Client: What surface does the binder cover on this target, a cupin domain-containing protein?
Target: MEFDHLDDSAGELPDEHPEHFQGDARIQRLPDPFPEGPPVFAVHFAAGGRSRPHTHRYGQLLVVTAGRGLVGDEGGRREVGPGDVIAAGPGEWHWHGATPDSPLTHVTVQPGGPDPIDGDVDERDWAEDYE
Starting binder: MSEEFRREAMEELERRYNEYASKVKELGDEYLAFMFKILYLQLKFLIKMADDREFVKGQLDYILDYMERSVKRLTERIRRAQ

Folding the sequences together gives this model.
Amino acid sequence: MEFDHLDDSAGELPDEHPEHFQGDARIQRLPDPFPEGPPVFAVHFAAGGRSRPHTHRYGQLLVVTAGRGLVGDEGGRREVGPGDVIAAGPGEWHWHGATPDSPLTHVTVQPGGPDPIDGDVDERDWAEDYE
Amino acid sequence: MSEEFRREAMEELERRYNEYASKVKELGDEYLAFMFKILYLQLKFLIKMADDREFVKGQLDYILDYMERSVKRLTERIRRAQ
């Protein structure tokens, strides 16, 4: 039996693309109990931690397992919590992360390889949306 | 992608996922059940939203075959432990 625990101290700081995150984000590859499965990750954001705005060629699905977070797109933002499922469509610009006063953990699947993260929040101060 | 392809892919996903998820629930492996649900949601999302038929078909085959193999290996693991 393979076992791991979803723990905000688990995982590694993003070493390949640290510029895709703001604040404290840790990426935990969830154990694969059987070989050759698709990679599944838990991402643990400390309070105030978040992704930079980005897109994925095939979209992105996030399942929130703990904490409180915010997700946003060009149309606005929404608070999310455990049990929420967030789906950003292919090529849809979006961002997500923890609220300023709570950590957030979500689970995601990486379909078939890395997609480039697009977007730069320099021209949009999305940190102010946390107030 | 045609609506006929999306409908047929969705029907295959629901049929095979329900079979595999039922078996994992019967065998009592909550972690594998959670992983299968995440993968099911991913495939459902791709079928509904992606516009690349070959990619969606490839992911459907890959992930459903992985689920099937995982159920077989879980079944064997439990049988040997008894």

Consultant: It covers a largely hydrophobic face of strands, including the target's Leu61, Val63, Val107 and Val109, and a proline-rich loop from Leu30 to Pro38. The binder lies there with its second and third helices. All structures and binding changes here are computed, and none has been checked by measurement.

Client: What happens with the binder changes Tyr31 to Ile, Gln59 to His and Tyr62 to Arg?

Consultant: A large predicted loss. Tyr31 on helix 2 and Tyr62 on helix 3 both hydrogen-bond to the target loop's backbone, while Gln59 only grazes the target. The variant has no reliable placement, so lost bonds are just a possible cause.

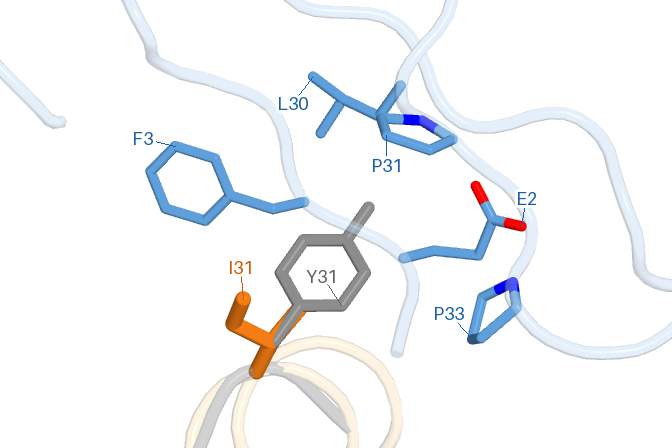
Tyr31 to Ile laid onto the earlier pose near target Pro31 and Pro33, with the old side chain gray, the new orange and target residues blue. Dashes in these pictures mark polar contacts in a single prediction; the text follows the consensus of the predictions, so the two can differ.

Client: How about Phe36 to Tyr, Leu39 to His and Gln42 to Tyr, all on helix 2?

Consultant: Predicted binding is stronger, and this becomes the working design. Tyr36 reaches the target's Pro33 and Phe34, where phenylalanine had no lasting contact. His39 trades target Val109 for Phe34. Tyr42 keeps target Val109 and adds Pro38 and Pro111. Rings stack well against prolines, which may explain the gain, though the credit is shared.

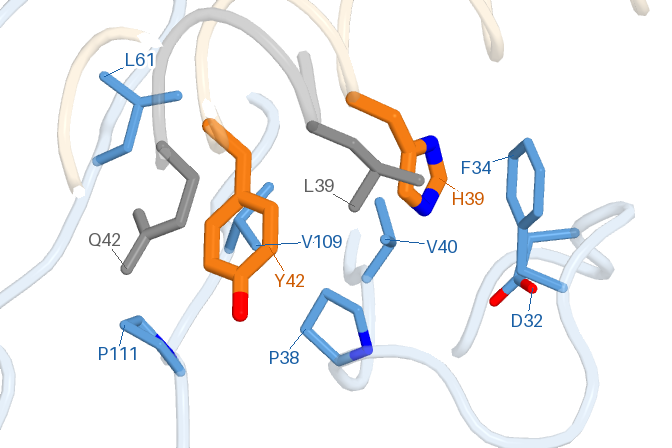
Gln42 to Tyr and Leu39 to His, with target Phe34, Pro38, Val109 and Pro111.

Client: And Tyr31 to Met with Asp52 to Ile?

Consultant: That design is predicted to bind much worse. Tyr31 rests against the target's Phe3 and Pro31 and bonds to the latter's backbone; methionine merely brushes target Asp4. Binder position 52, in a loop, has no persistent contact either way, so I suspect the lost tyrosine.

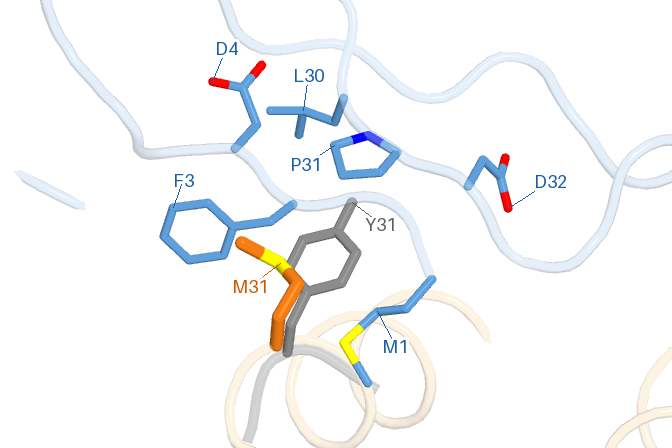
Tyr31 to Met, with target Phe3, Asp4 and Pro31.

Client: What about the binder's Phe34 to Asn and Tyr66 to Phe?

Consultant: The pair is computed to be strongly unfavorable. On helix 2, Asn34 gives up a faint contact with target Val107, and nearby Ile38 leaves target Val63 and Val107. On helix 3, Phe66 stays against the loop but has no hydroxyl to bond with target Pro33. Either change could be responsible.

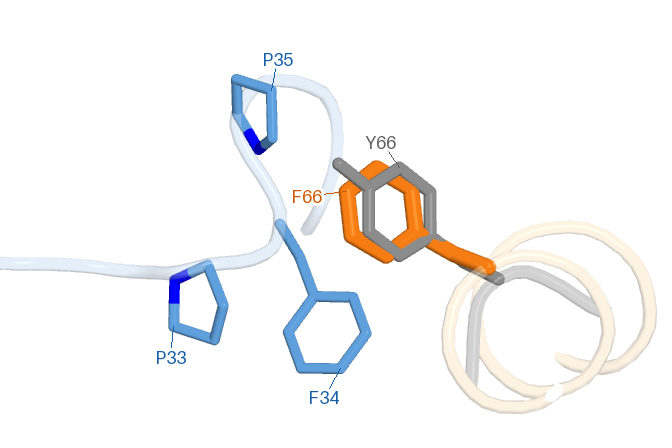
Tyr66 to Phe, with target Pro33, Phe34 and Pro35.

Client: Suppose Leu41 goes to Ala and Phe45 to Asn, on helix 2?

Consultant: Predicted binding is far weaker, and the pose becomes uncertain. Phe45 covers the target's Gly59 and Ala87, and Leu41 skims its Leu61, Val63 and Val85. Smaller side chains, one of them polar, probably leave this nonpolar patch poorly covered.

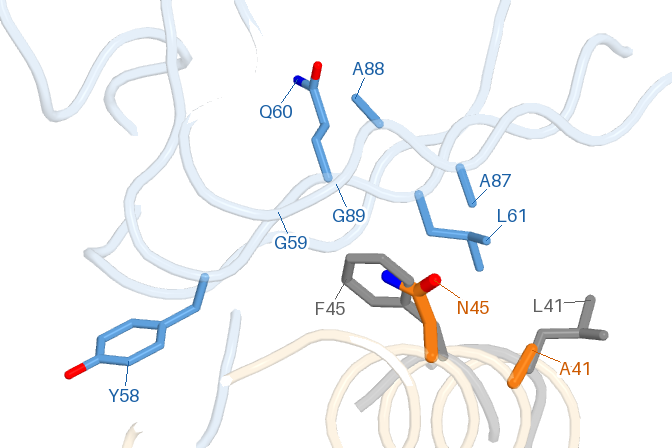
Phe45 to Asn and Leu41 to Ala, with target Gly59, Leu61 and Ala87.

Client: How do Leu32 to Phe, Leu41 to Ile and Tyr62 to Phe fare?

Consultant: They bring a large predicted loss. Phe32 on helix 2 adds contact with target Phe34, and Ile41 settles on target Leu61. But Phe62 loses the bond to the backbone of target Glu36, and the binder's Ile63 and Tyr66 shed loop contacts. Helix 3 may sit less well.

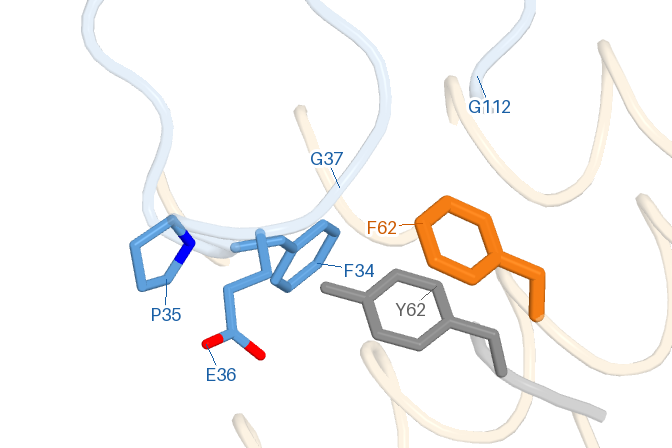
Tyr62 to Phe, with target Glu36 and Gly112.

Client: And the binder's Phe34 to Met with Leu41 to Val?

Consultant: Predicted binding is much weaker, with no dependable pose. The original side chains only skim the target's strands, Phe34 at Val107 and Leu41 at Leu61, Val63 and Val85. Such light contacts don't explain so large a drop.

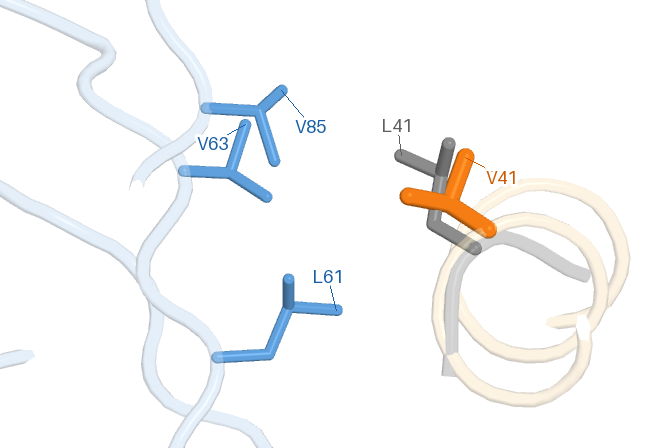
Leu41 to Val, with target Leu61, Val63 and Val85.

Client: What of Met35 to Ser and Met49 to Ile, on helix 2?

Consultant: These are computed to be very unfavorable, leaving the placement unresolved. Met35 lies among the target's Asp32, Pro33 and Val40, and Met49 against its Gly89. Serine is probably too short and polar to fill in, and isoleucine's branching near the backbone may also hurt.

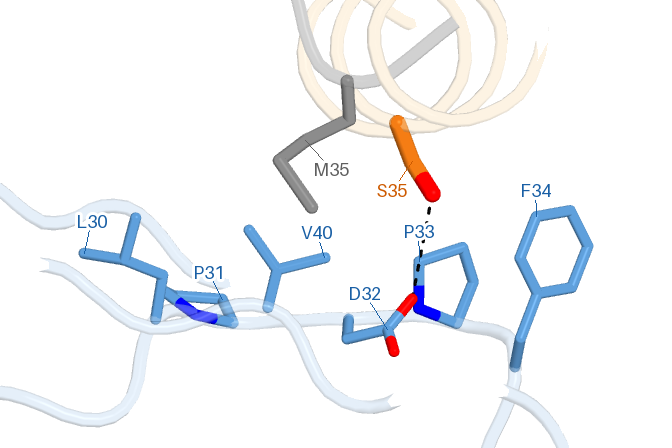
Met35 to Ser, with target Asp32, Pro33 and Val40.

Client: Then Tyr42 to Ile with Gln59 to Glu?

Consultant: The design is predicted to bind far worse, and its pose is unreliable. Tyr42 spans the target's Pro38, Val109 and Pro111, a reach isoleucine probably lacks. Gln59 hardly meets target Pro38, making the tyrosine the likelier cause.

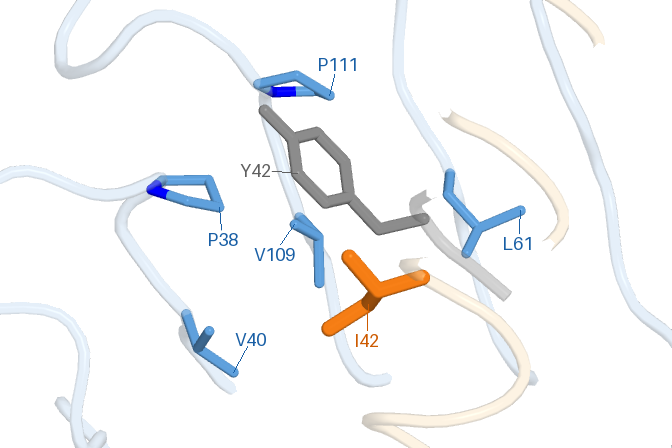
Tyr42 to Ile, with target Pro38, Val109 and Pro111.

Client: What follows from Tyr31 to Phe, Met35 to Asp and Met49 to Ile?

Consultant: A large predicted loss, without a trustworthy pose. Phe31 cannot make tyrosine's bond to target Pro31, and Asp35 would put a negative charge near the target's Asp32 and nonpolar Val40. Ile49 also alters the side chain facing target Gly89, so the effects cannot be separated.

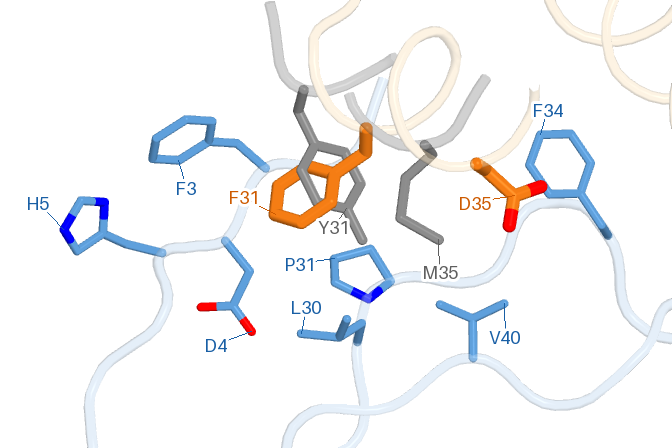
Tyr31 to Phe and Met35 to Asp, with target Phe3, Pro31 and Val40.

Client: And Met35 to Lys, Leu41 to Glu and Tyr66 to Trp?

Consultant: Predicted binding is far weaker, with no settled placement. Charges replace nonpolar side chains facing the target's Val40 and Leu61, and burying charge is usually costly. Tryptophan may also crowd the target's Pro33 to Pro35, where Tyr66 sits.

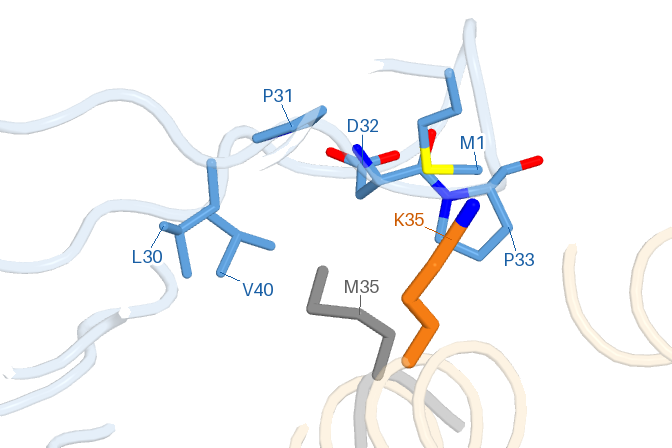
Met35 to Lys laid onto the earlier pose, with target Asp32, Pro33 and Val40.

Client: How about Tyr62 to Leu and Tyr66 to Ser?

Consultant: This is a predicted gain, and both changes enter the working design. Leu62 still touches target Glu36 but loses the backbone bond. Ser66 now makes that bond, in place of Tyr66's bond to target Pro33. The binder's Tyr31, Leu32 and Phe34 also gain contacts. Removing both bulky rings may let the loop fit more comfortably.

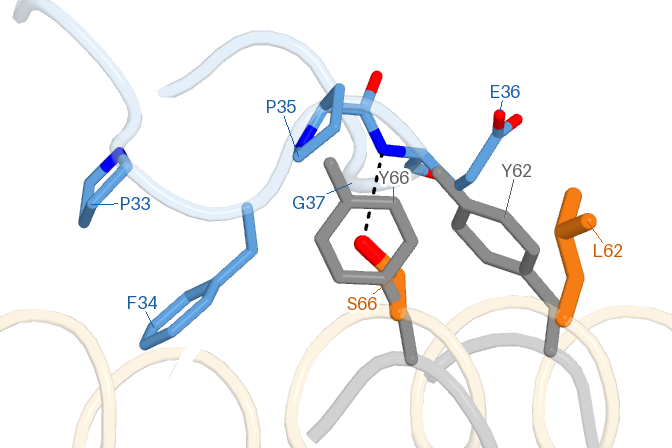
Tyr66 to Ser and Tyr62 to Leu, with target Pro33, Phe34 and Glu36.

Client: What about the binder's Glu30 to Asp and Phe34 to Trp, on helix 2?

Consultant: That design is predicted to bind worse. Asp30 withdraws from the target's like-charged Glu2 and Asp4. Phe34 by now nestles among target Met1, Phe3, Thr65 and Val107; tryptophan keeps only Val107 and adds Leu30. The binder's His39 also loses a hydrogen bond to target Asp32. The larger ring may not fit.

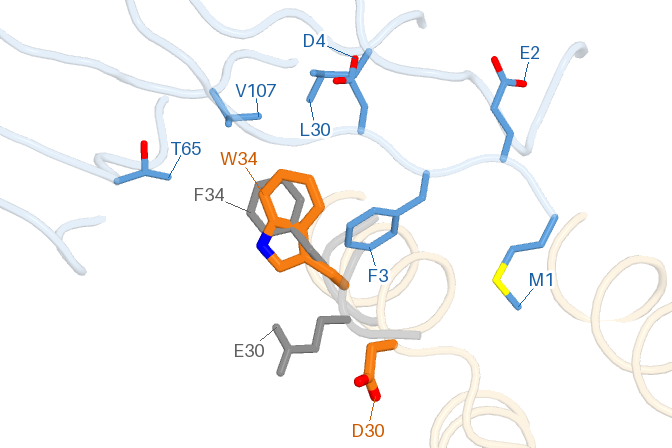
Phe34 to Trp and Glu30 to Asp, with target Glu2, Phe3, Thr65 and Val107.

Client: And Phe45 to Met with Gln59 to Glu?

Consultant: The pair is computed to be favorable and joins the working design. Met45 keeps the target's Gly59, Gln60, Leu61 and Ala87, giving up Pro111. The binder's Leu41 gains target Leu61 and Val85, and Met49 gains Ala87. A flexible nonpolar chain may let the helix seat more closely. Glu59 only brushes target Pro38, but its contribution cannot be excluded.

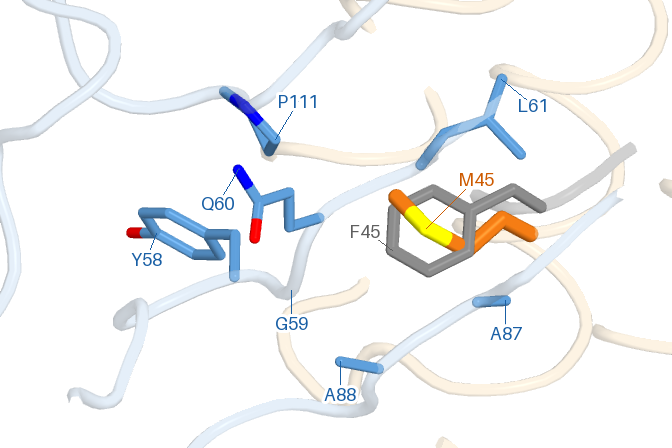
Phe45 to Met, with target Gly59, Gln60, Leu61 and Ala87.

Client: Suppose the binder takes Phe34 to Leu, His39 to Asn and Leu46 to Arg?

Consultant: Predicted binding is much weaker. Leu34 no longer holds the target's Phe3, Thr65 or Val107, and Asn39 loses the bond to its Asp32. Arg46 on helix 2 reaches target Pro111, but other strand contacts slip away. The shorter side chains at 34 and 39 probably cannot reach their partners.

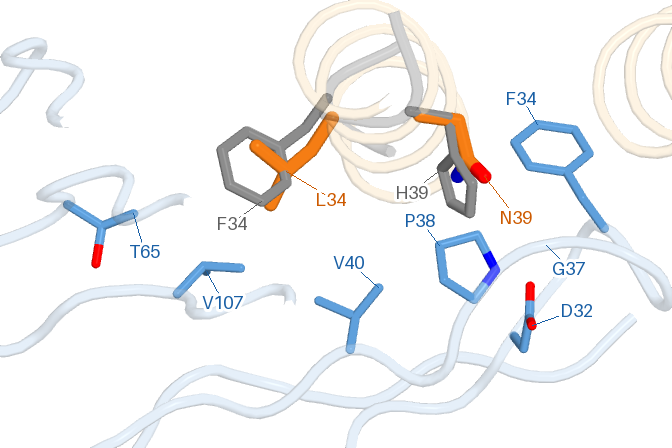
His39 to Asn and Phe34 to Leu, with target Asp32, Thr65 and Val107.

Client: What do His39 to Leu and Phe55 to Asp do?

Consultant: They give a large predicted loss. Leu39 adds contact with the target's Pro38 and Val109 but cannot bond to its Asp32. Asp55 on helix 3 forms a salt bridge with target Arg57 and keeps Tyr58, yet leaves Pro111. The new contacts apparently don't repay the lost ones.

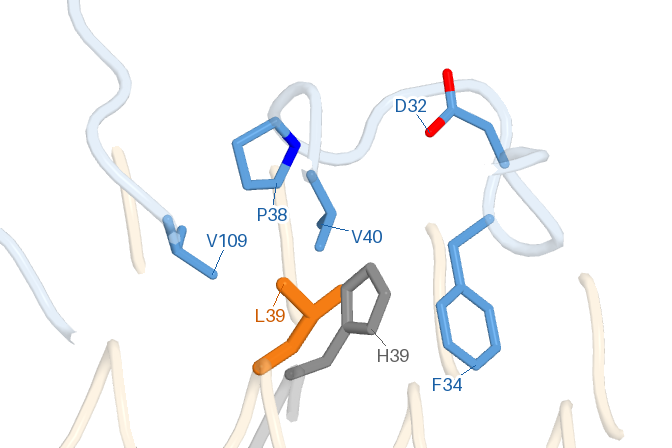
His39 to Leu, with target Asp32, Phe34, Pro38 and Val109.

Client: And Met35 to Leu with Met49 to Leu?

Consultant: Predicted binding is about unchanged, so the methionines stay. Leu35 keeps the target's Pro33, Phe34 and Val40, dropping only Asp32, and Leu49 keeps its Ala87 and Gly89. Similar size and nonpolar character seem sufficient at both positions.

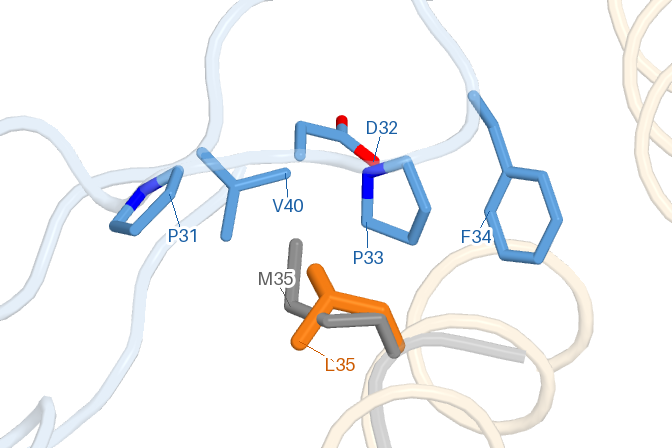
Met35 to Leu, with target Asp32, Pro33, Phe34 and Val40.

Client: How about the binder's Phe34 to Leu with Phe55 to Tyr?

Consultant: That is computed to be unfavorable. Leu34 retains target Phe3 but loses Thr65 and Val107, while Tyr55 retains target Tyr58 but loses Pro111. Each covers less than phenylalanine did, and either may account for the drop.

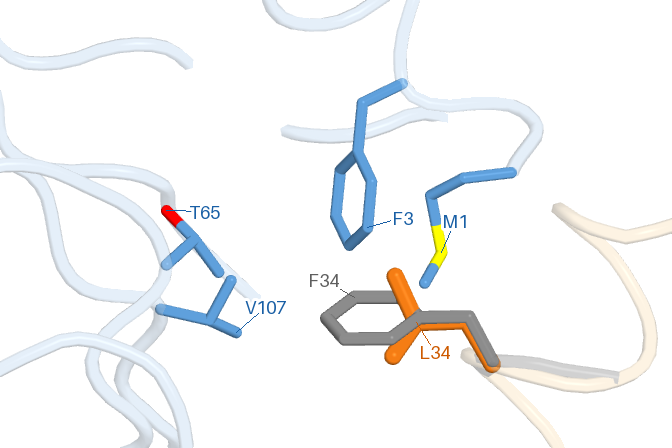
Phe34 to Leu, with target Phe3, Thr65 and Val107.

Client: Which design comes out best overall?

Consultant: The working design carrying Tyr36, His39, Tyr42, Met45, Glu59, Leu62 and Ser66. It is predicted to bind far better than the start, with a confidently modelled interface.
Final binder: MSEEFRREAMEELERRYNEYASKVKELGDEYLAFMYKIHYLYLKMLIKMADDREFVKGELDLILDSMERSVKRLTERIRRAQ

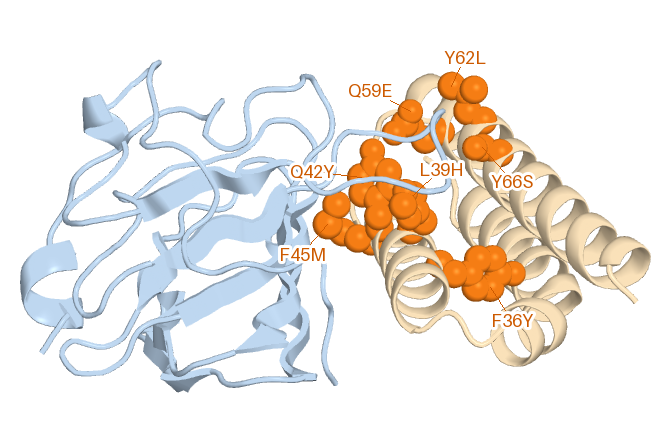
The final complex, with the target pale blue, the binder pale orange and side chains that differ from the start as orange spheres.

Client: So what does this target want from a binder?

Consultant: The changes came in groups, so single-position preferences are inferences. The predictions favor a largely nonpolar helix 2 over the target's strands: binder Phe34 against target Thr65 and Val107, Ile38 against Val63, Leu41 against Leu61 and Val85, and Met45 against Ala87. Methionine or leucine serves at binder positions 35 and 49.

Around the target's loops they favor rings, some able to hydrogen-bond: binder Tyr31 to the backbone of target Pro31, His39 to Asp32, Tyr36 against Phe34, Tyr42 between Pro38 and Pro111, and Phe55 against Tyr58. Beside target Glu36, the smaller pair Leu62 and Ser66 is preferred.

They argue against charged or small polar side chains at binder positions 35, 41 and 45, against bulky rings at both 62 and 66, and against replacing the binder's Tyr31, Phe34, His39, Tyr42 or Phe55.